The target is a bacterial aldo/keto reductase.

Target sequence: MKTVRLNNGVQMPILGLGVFRVSDPQQCEKSVYEAINAGYRLIDTAAAYENEEAVGRGIKKSGVERQELFITTKLWVQDAGYESTKEAFAKSLKKLQLDYLDLYLIHQPFGDIYGSWKAMEELYKEGKIRAIGVSNFYPDRLADLMVHHEIVPAVNQIETHPYWQQVEGQ

Starting nanobody (VHH), numbered sequentially along the chain: QVQLQESGGGLVQPGGSLRLSCAASGSTFSNSRVGWYRQVPGKERELVATIASGGDTYFADSARGRFTISRGNAKNTVYLQMNNLKPEDTAVYYCWSFFYNSISGRTWGQGTQVTVSS

The predicted pose of the binder on its target:
């Protein structure tokens, strides 16, 4: 399976399934397990898609070992901030039925993103996240984040997708 | 294929010290964080300490100031030095690491028992 190497050495699959706007829980669950059975190993969701429970069920139904999968979700703008990020992360893990994430992203550059990033750095240092990154950050906002923080984002996911296909997405 | 083997656990009196080791085989420790969690029976594993490939350390509050963590690069080994041990430090201690030859492979060791008792 082909992968790309992130700036922290983590290998990320180039073929992935995005579940943006797959709102029907049964359809989302089915799409996830069918994609994994077809050979997809990266699943991209977000708290804002409101389908993380269905994604988790699809992953479990697939029967593929957790360490064979690369699972990404994202922190929504309403949950920005140090404490709320930790709470939102715990909720996402519970919904997905996982004990760690491969990639966790700030979904949009709004709200208390410095508090959010600090929380994500701690979760990364605890070994609960393999890579932390951002989404939709343009160069000036990315530079501001990097100047004020210890850990450089491993990913900046802009628009819809550098390395995977979307299901019913944009 | 990648295996982690902990050693150095045992019985110790309160106030004593132990040094745990975690040796990796089948791969070298990566540039990601590696470290230690511990588990009391019937409870979830909890953080003890982690160390980055560059040497930066991170500790749970319960360990900060009493424990140190280090890497022995020549021996492909991570060490946890535990000082001033207390009865509440009694647990099975697990080493963990992510390895880059696997997409998501967080690997745990089999654990080593630490018991702090009079």
């Amino acid at each position: 399976m082909k992968t790309v190497r992130l700036n922290n050495g983590v290998q990320m699959p180039i073929l992935g399934l995005g579940v943006f706007r797959v709102s029907d829980p049964q359809q989302c669950e089915k799409s996830v397990y069918e994609a994994i059975n077809a050979g997809y190993r990266l699943i991209d969701t977000a708290a804002a898609y409101e389908n993380e429970e269905a994604v988790g069920r699809g992953i479990k139904k697939s029967g593929v070992e957790r360490q064979e999968l690369f699972i990404t979700t994202k922190l929504w703008v309403q949950d920005a901030g140090y404490e709320s990020t930790k709470e939102a992360f715990a909720k996402s893990l519970k919904k997905l039925q996982l004990d760690y994430l491969d990639l966790y992203l700030i979904h949009q550059p709004f709200g208390d993103i410095y508090g959010s990033w600090k929380a994500m750095e701690e979760l990364y240092k605890e070994g609960k996240i393999r890579a932390i990154g951002v989404s939709n950050f343009y160069p000036d906002r990315l530079a501001d984040l990097m100047v004020h923080h210890e850990i450089v984002p491993a990913v900046n996911q802009i628009e819809t997708h550098p390395y995977w296909q979307q299901v019913e997405g944009q | 294929q990648v295996q982690l083997q902990e050693s150095g656990g045992g019985l110790v009196q309160p106030g004593g010290s132990l040094r745990l080791s975690c040796a990796a085989s089948g791969s070298t420790f990566s540039n990601s964080r590696v470290g230690w969690y511990r588990q009391v029976p019937g409870k979830e594993r909890e953080l003890v300490a982690t160390i980055a490939s560059g040497g930066d350390t991170y500790f749970a509050d319960s360990a900060r100031g009493r424990f140190t963590i280090s890497r022995g690069n020549a021996k492909n080994t991570v060490y946890l030095q535990m000082n001033n041990l207390k009865p509440e430090d009694t647990a099975v201690y697990y080493c963990w690491s992510f390895f880059y030859n696997s997409i998501s492979g967080r690997t745990w060791g089999q654990g080593t028992q630490v018991t702090v008792s009079s």

All the structures and binding effects here come from computation rather than measurement.

T50R/I103W ranks far lower than the starting design, which remains the parent. The binder's Thr50, in CDR2, hydrogen-bonds to the backbone of target Lys125 and rests against Glu126, while its Ile103, in CDR3, sits on target Met1 and Pro13. The bulkier replacements may not fit, but the variant cannot be placed reliably, and either could be responsible.

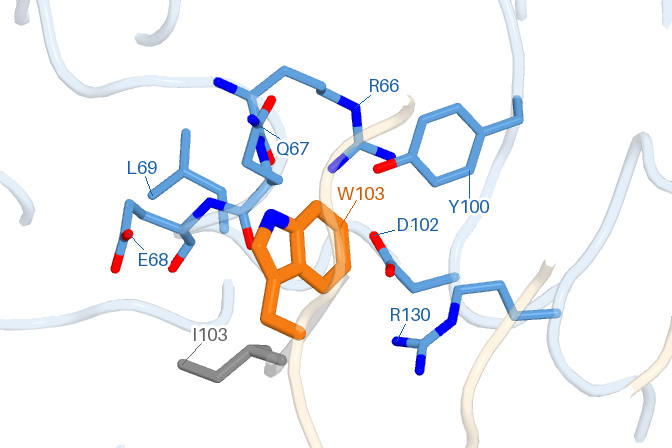
I103W overlaid on the parent's pose, with the old side chain gray, the new one orange and target residues, including Gln67 and Arg130, blue. Throughout, dashed lines are the polar contacts of just the one model drawn; the text goes by what most predictions agree on, which may be fewer bonds.

W96E/R106E is predicted to destabilize the complex severely. In the parent's CDR3, Trp96 covers target Gly127, and Arg106 forms a salt bridge with target Asp99, lies against target Tyr100 and hydrogen-bonds to the Gly127 backbone. No dependable pose emerges, plausibly because the glutamates remove an aromatic surface and put negative charge beside Asp99.

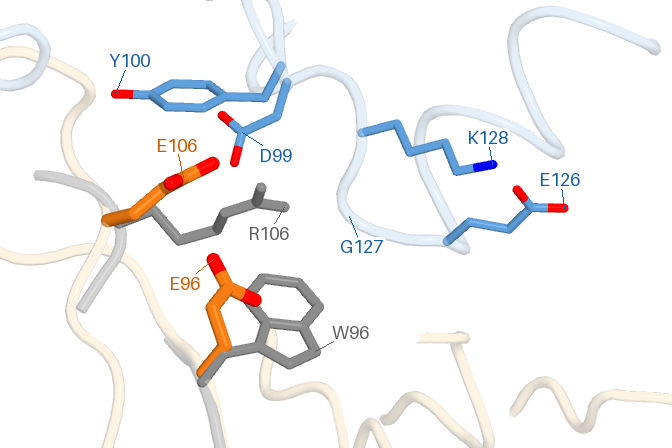
W96E/R106E on the parent's pose, near target Asp99, Tyr100 and Gly127.

F98L/S102T ranks lower, and its placement is uncertain. The binder's Phe98 lies against target Tyr100 and Arg130, whereas its Ser102 only grazes Arg130. Losing the aromatic ring is the likelier cause, although the mutations are not separated.

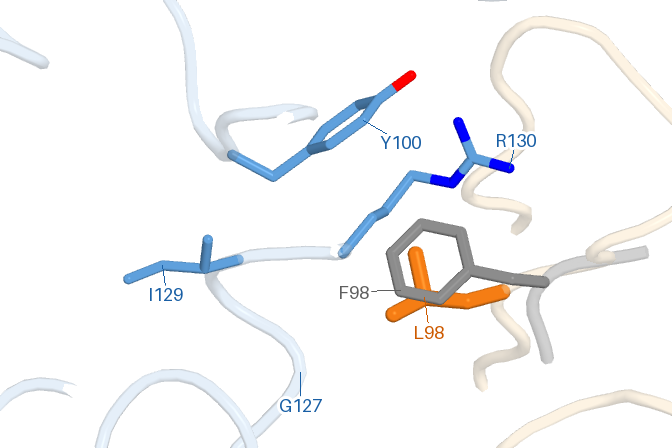
F98L beside target Tyr100, Gly127, Ile129 and Arg130.

R106I alone is predicted to destabilize the complex greatly, leaving no well-defined binding mode. Isoleucine can neither pair with target Asp99 nor donate a side-chain hydrogen bond to the Gly127 backbone, which suggests that this site needs arginine's polar tip.

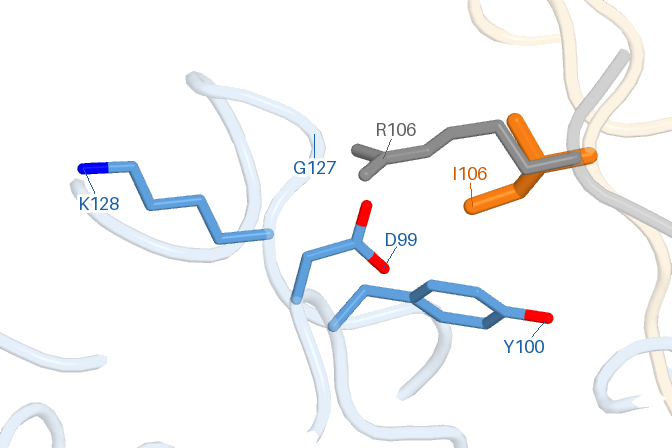
R106I on the parent's pose, with target Asp99, Tyr100 and Gly127.

Y58D/S104T ranks below the parent and has no reliable pose. The binder's Tyr58 leans on target Lys125 and Glu126, so aspartate would give up that packing and bring an acid near Glu126. Binder Ser104 makes a backbone-to-backbone hydrogen bond with target Gln67, which threonine could in principle keep.

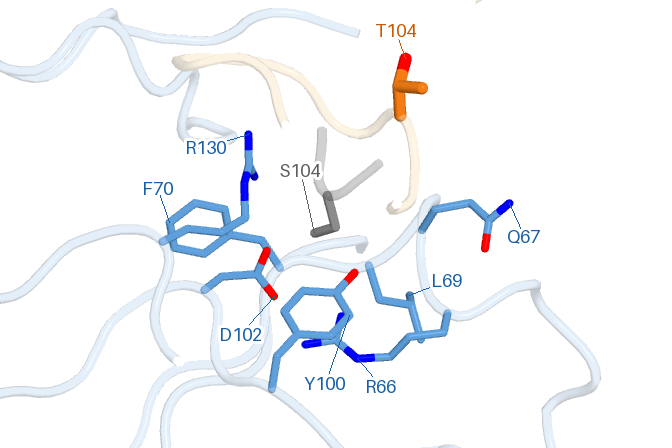
S104T on the parent's pose, near target Gln67 and Arg130.

With Y100F/R106K, the design ranks far lower and cannot be positioned with confidence. The binder's Tyr100 touches target Gly9 and Val10, and phenylalanine retains its ring. Lysine retains the charge at binder position 106 but lacks the flat guanidinium group that can bond to several partners at once. I suspect the lysine, though this pair cannot prove it.

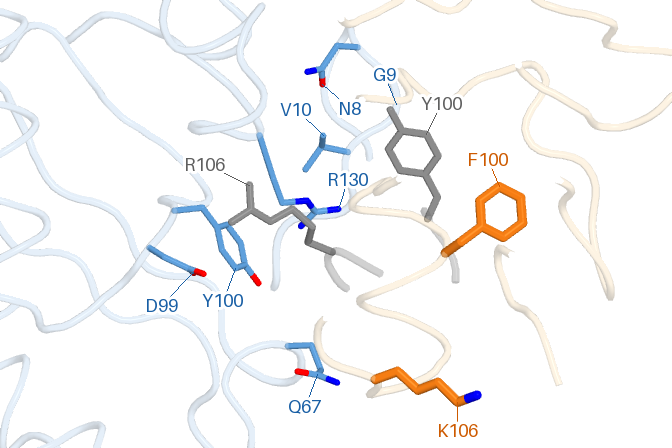
Y100F/R106K on the parent's pose, among target Gly9, Val10, Asp99 and Tyr100.

F99G/S104V is predicted to stabilize the complex and becomes the parent. Binder position 99 only brushes target Arg130, before and after. Val104 now packs against target Gln67 and bonds through its backbone to Arg130. Nearby, binder Asn101 gains a hydrogen bond to target Arg5 and the Ser102 backbone gains one to Arg130, while binder Tyr100 leaves target Val10. CDR3 seems to resettle, perhaps helped by glycine's flexibility, but neither mutation can take sole credit.

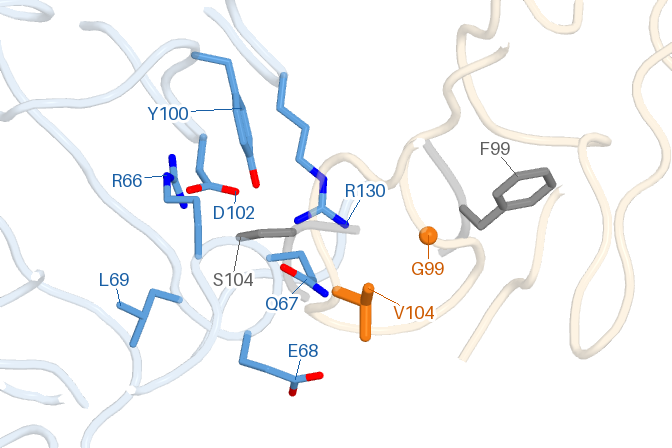
F99G/S104V with target Gln67, Glu68 and Arg130.

G105Y/R106Q ranks far below this new parent, with no trustworthy pose. Binder Gly105 shares a main-chain hydrogen bond with target Gln67, a close approach that tyrosine might obstruct. Glutamine at 106 also forfeits the salt bridge to target Asp99.

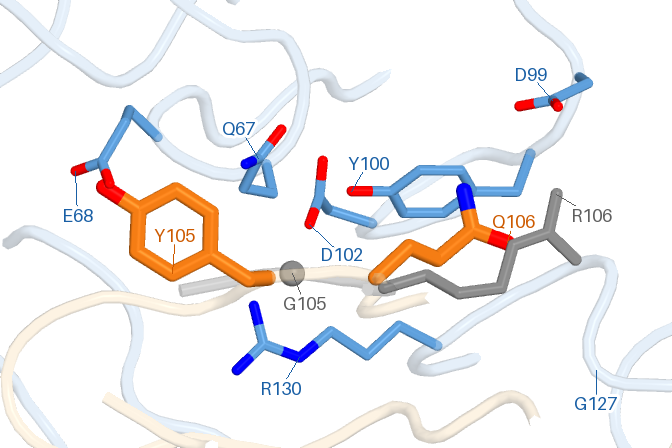
G105Y/R106Q on the parent's pose, near target Gln67, Asp99 and Tyr100.

F98W ranks higher and is carried forward. Tryptophan meets the same target residues as phenylalanine: Tyr100, Gly127, Ile129 and Arg130. With no new partner to explain the gain, the larger ring probably just covers that patch more fully.

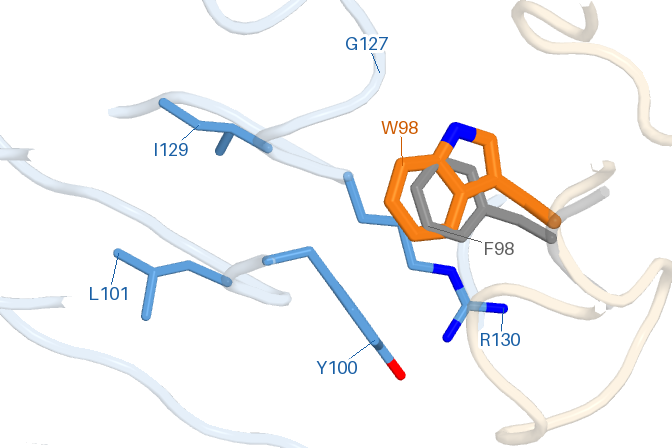
F98W against target Tyr100, Gly127, Ile129 and Arg130.

G54D/V104R is predicted to stabilize the complex further, so it takes over as parent. Binder Arg104 keeps valine's contacts with target Gln67 and Arg130 and adds salt bridges to Glu65 and Glu68. Position 54 in CDR2 has no persistent target contact in either form, so charge pairing at 104 is the likelier explanation, though it is not tested alone.

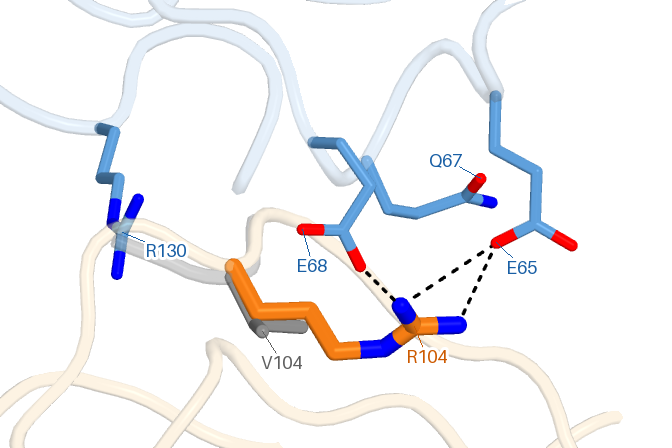
V104R with target Glu65, Gln67, Glu68 and Arg130.

F29L/S102T leaves the ranking essentially unchanged and is not kept. Neither residue at CDR1 position 29 steadily engages the target, and Thr102 preserves serine's backbone hydrogen bond to target Arg130. A new bond from binder Thr107 to target Gln67 brings no evident benefit.

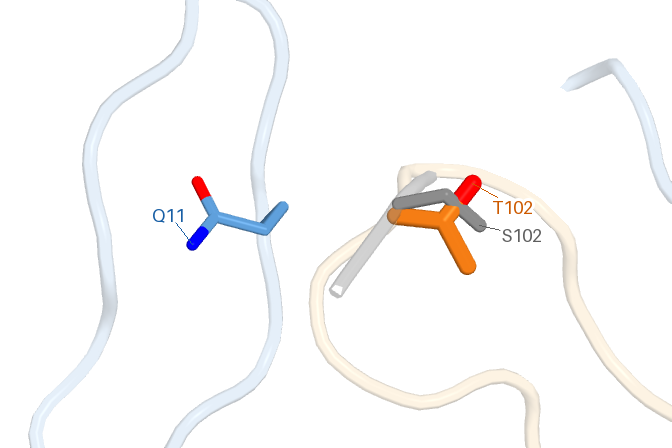
S102T beside target Gln11.

W98F/S102G ranks lower. The smaller ring at 98 loses touch with target Ile129 here, and binder Ile103 comes away from target Met1, Pro13 and Arg41. Gly102 keeps the bond to target Arg130, and both it and binder Asn101 gain backbone hydrogen bonds to target Gln11. These apparently do not make up for the lost packing.

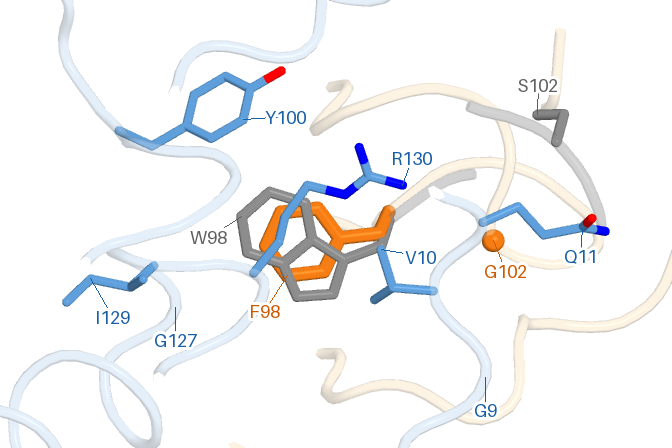
W98F/S102G with target Gln11, Tyr100, Ile129 and Arg130.

For R33M/W96F, the prediction is strong destabilization, with no settled pose. Binder Arg33, in CDR1, lies against target Lys125 despite their like charges. Methionine would remove that repulsion, so any relief seems outweighed by losing arginine's fit, by reduced coverage of target Gly127 from position 96, or by both.

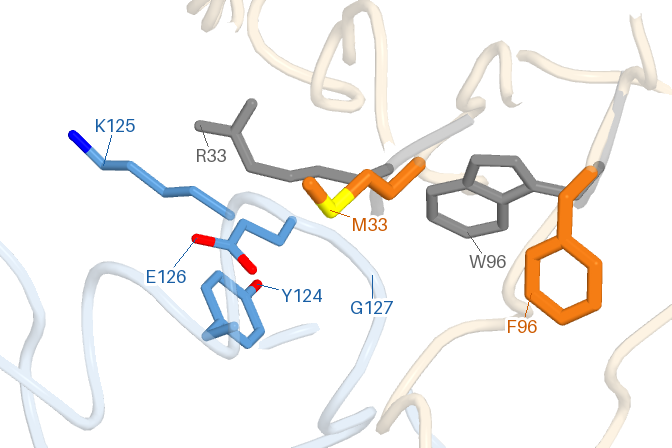
R33M/W96F on the parent's pose, near target Lys125 and Gly127.

F29L/N101D ranks about level with the parent, which stays. Binder position 29 again makes no lasting contact. At 101, a hydrogen bond to target Gln11 gives way to a salt bridge with target Arg5. Binder Arg104 adds packing against target Glu68, but binder Ser102 loses its bond to Arg130, so the changes may cancel.

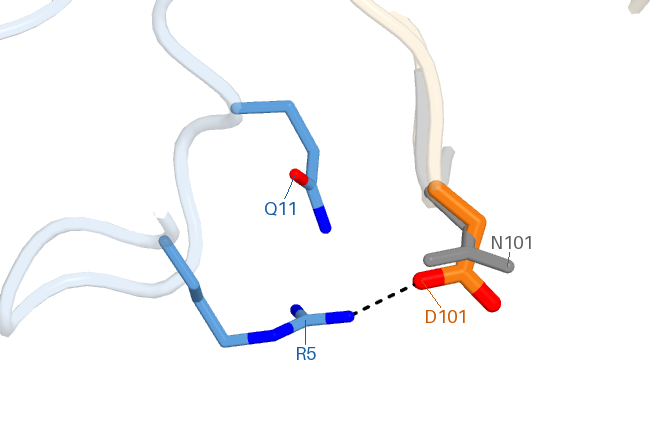
N101D with target Arg5 and Gln11.

G99Q/R104F is predicted to destabilize the complex sharply. Phe104 lies against target Gln67 and Glu68 and keeps the backbone bond to Arg130, but the salt bridges are gone. Gln99, like glycine, hardly reaches Arg130. Binder Ser102 also loses its bond to that arginine, and binder Ile103 leaves target Gln11. Lost charge pairing and a less flexible loop could both contribute.

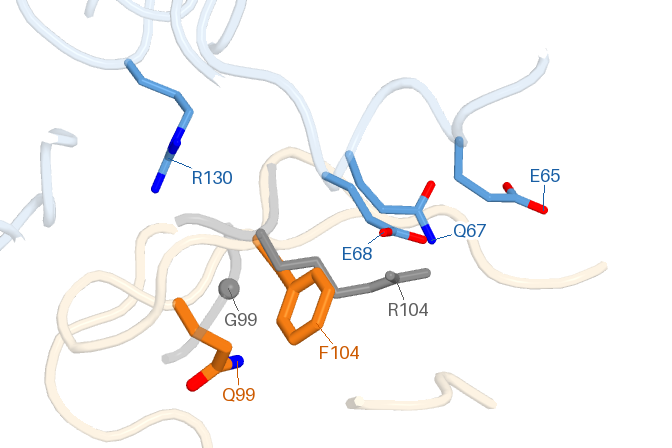
G99Q/R104F near target Glu65, Gln67, Glu68 and Arg130.

S32H/S102E ranks lower. Binder Ser32 only skims target Asn8 and Tyr124, and histidine finds no regular partner. Glu102 keeps the backbone bond to target Arg130, and binder Arg104 gains packing against target Glu68. However, binder Ile103 slips off target Pro13 and Arg41, which may account for the drop.

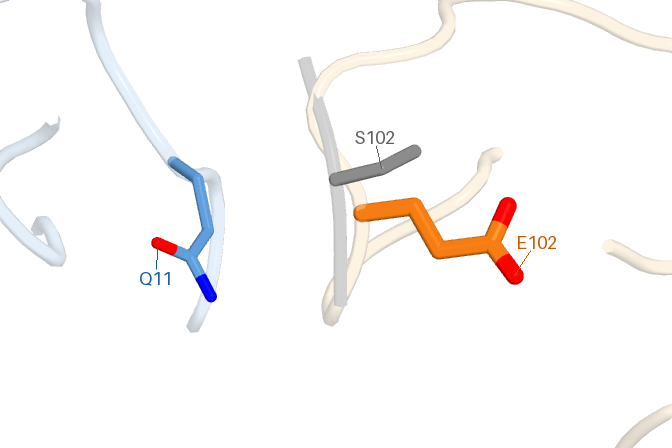
S102E beside target Gln11.

W96L/G105L ranks far lower and yields no convincing pose. Leucine offers target Gly127 less flat surface than the binder's Trp96, while a side chain at 105 could crowd the backbone contact with target Gln67. Their effects cannot be told apart.

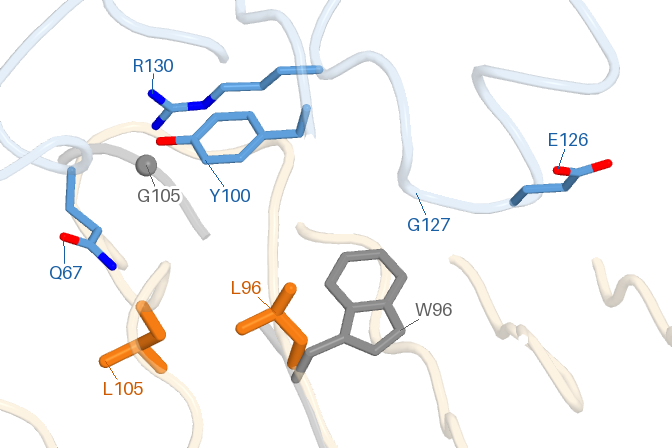
W96L/G105L on the parent's pose, near target Gln67 and Gly127.

Y58R/W98Y is predicted to destabilize the complex heavily, and its geometry is unresolved. Arginine would replace the binder's ring over target Lys125 and Glu126 with a flexible cation close to the lysine. Tyrosine at 98 would bring a smaller ring and a hydroxyl to the patch around target Tyr100 and Ile129. Either could be costly.

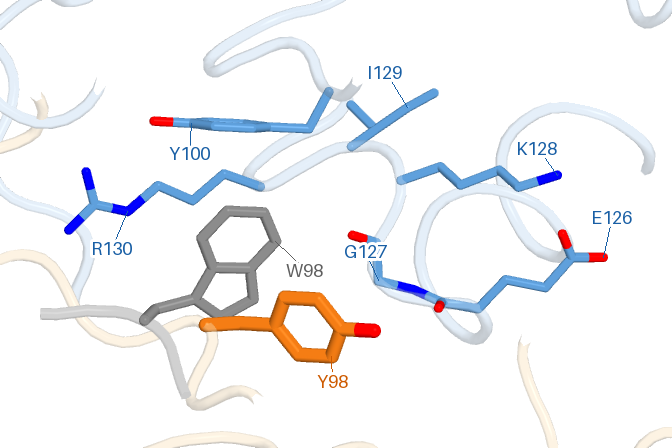
W98Y on the parent's pose, with target Tyr100, Gly127, Ile129 and Arg130.

The best design overall carries G54D/F98W/F99G/S104R. It ranks far higher than the start, and its interface is predicted with confidence.

Final sequence: QVQLQESGGGLVQPGGSLRLSCAASGSTFSNSRVGWYRQVPGKERELVATIASDGDTYFADSARGRFTISRGNAKNTVYLQMNNLKPEDTAVYYCWSWGYNSIRGRTWGQGTQVTVSS

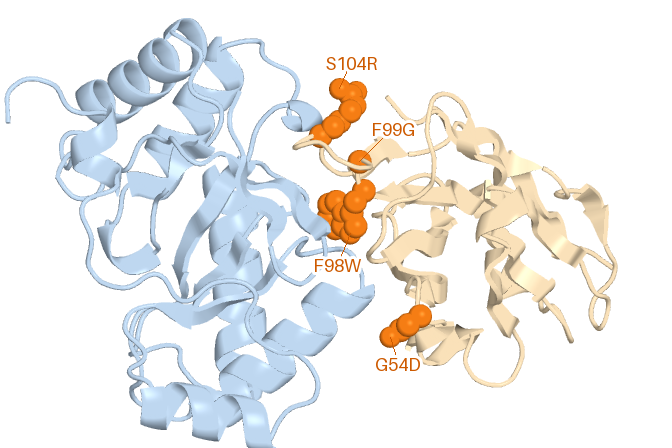
The whole final complex, with the target pale blue, the binder pale orange and side chains that differ from the start as orange spheres.

Against this target, the predictions favor a CDR3 that meets acidic residues with arginines: Arg106 at target Asp99, and Arg104 at target Glu65 and Glu68. They also favor large aromatics, with binder Trp98 on target Tyr100, Gly127, Ile129 and Arg130, and binder Trp96 over Gly127. The evidence is cleanest for Arg106 and Trp98, whose positions are tested by single mutations.

Paired mutations suggest keeping the binder's glycines at 99 and 105, and its hydrophobic Ile103 against target Met1, Pro13 and Arg41. Around target Lys125 and Glu126, the modelled interface uses the binder's small, polar Thr50 and aromatic Tyr58, along with the unmutated framework residues Tyr37 and Leu47. Binder positions 29, 101 and 102 tolerate the modest changes to leucine, aspartate and threonine, respectively.

The predictions argue against replacing either CDR3 arginine, even with lysine at 106, against shrinking the tryptophans, and against adding bulk at 50, 103 or 105. New hydrogen bonds also appear to be a poor trade when they come at the expense of existing packing.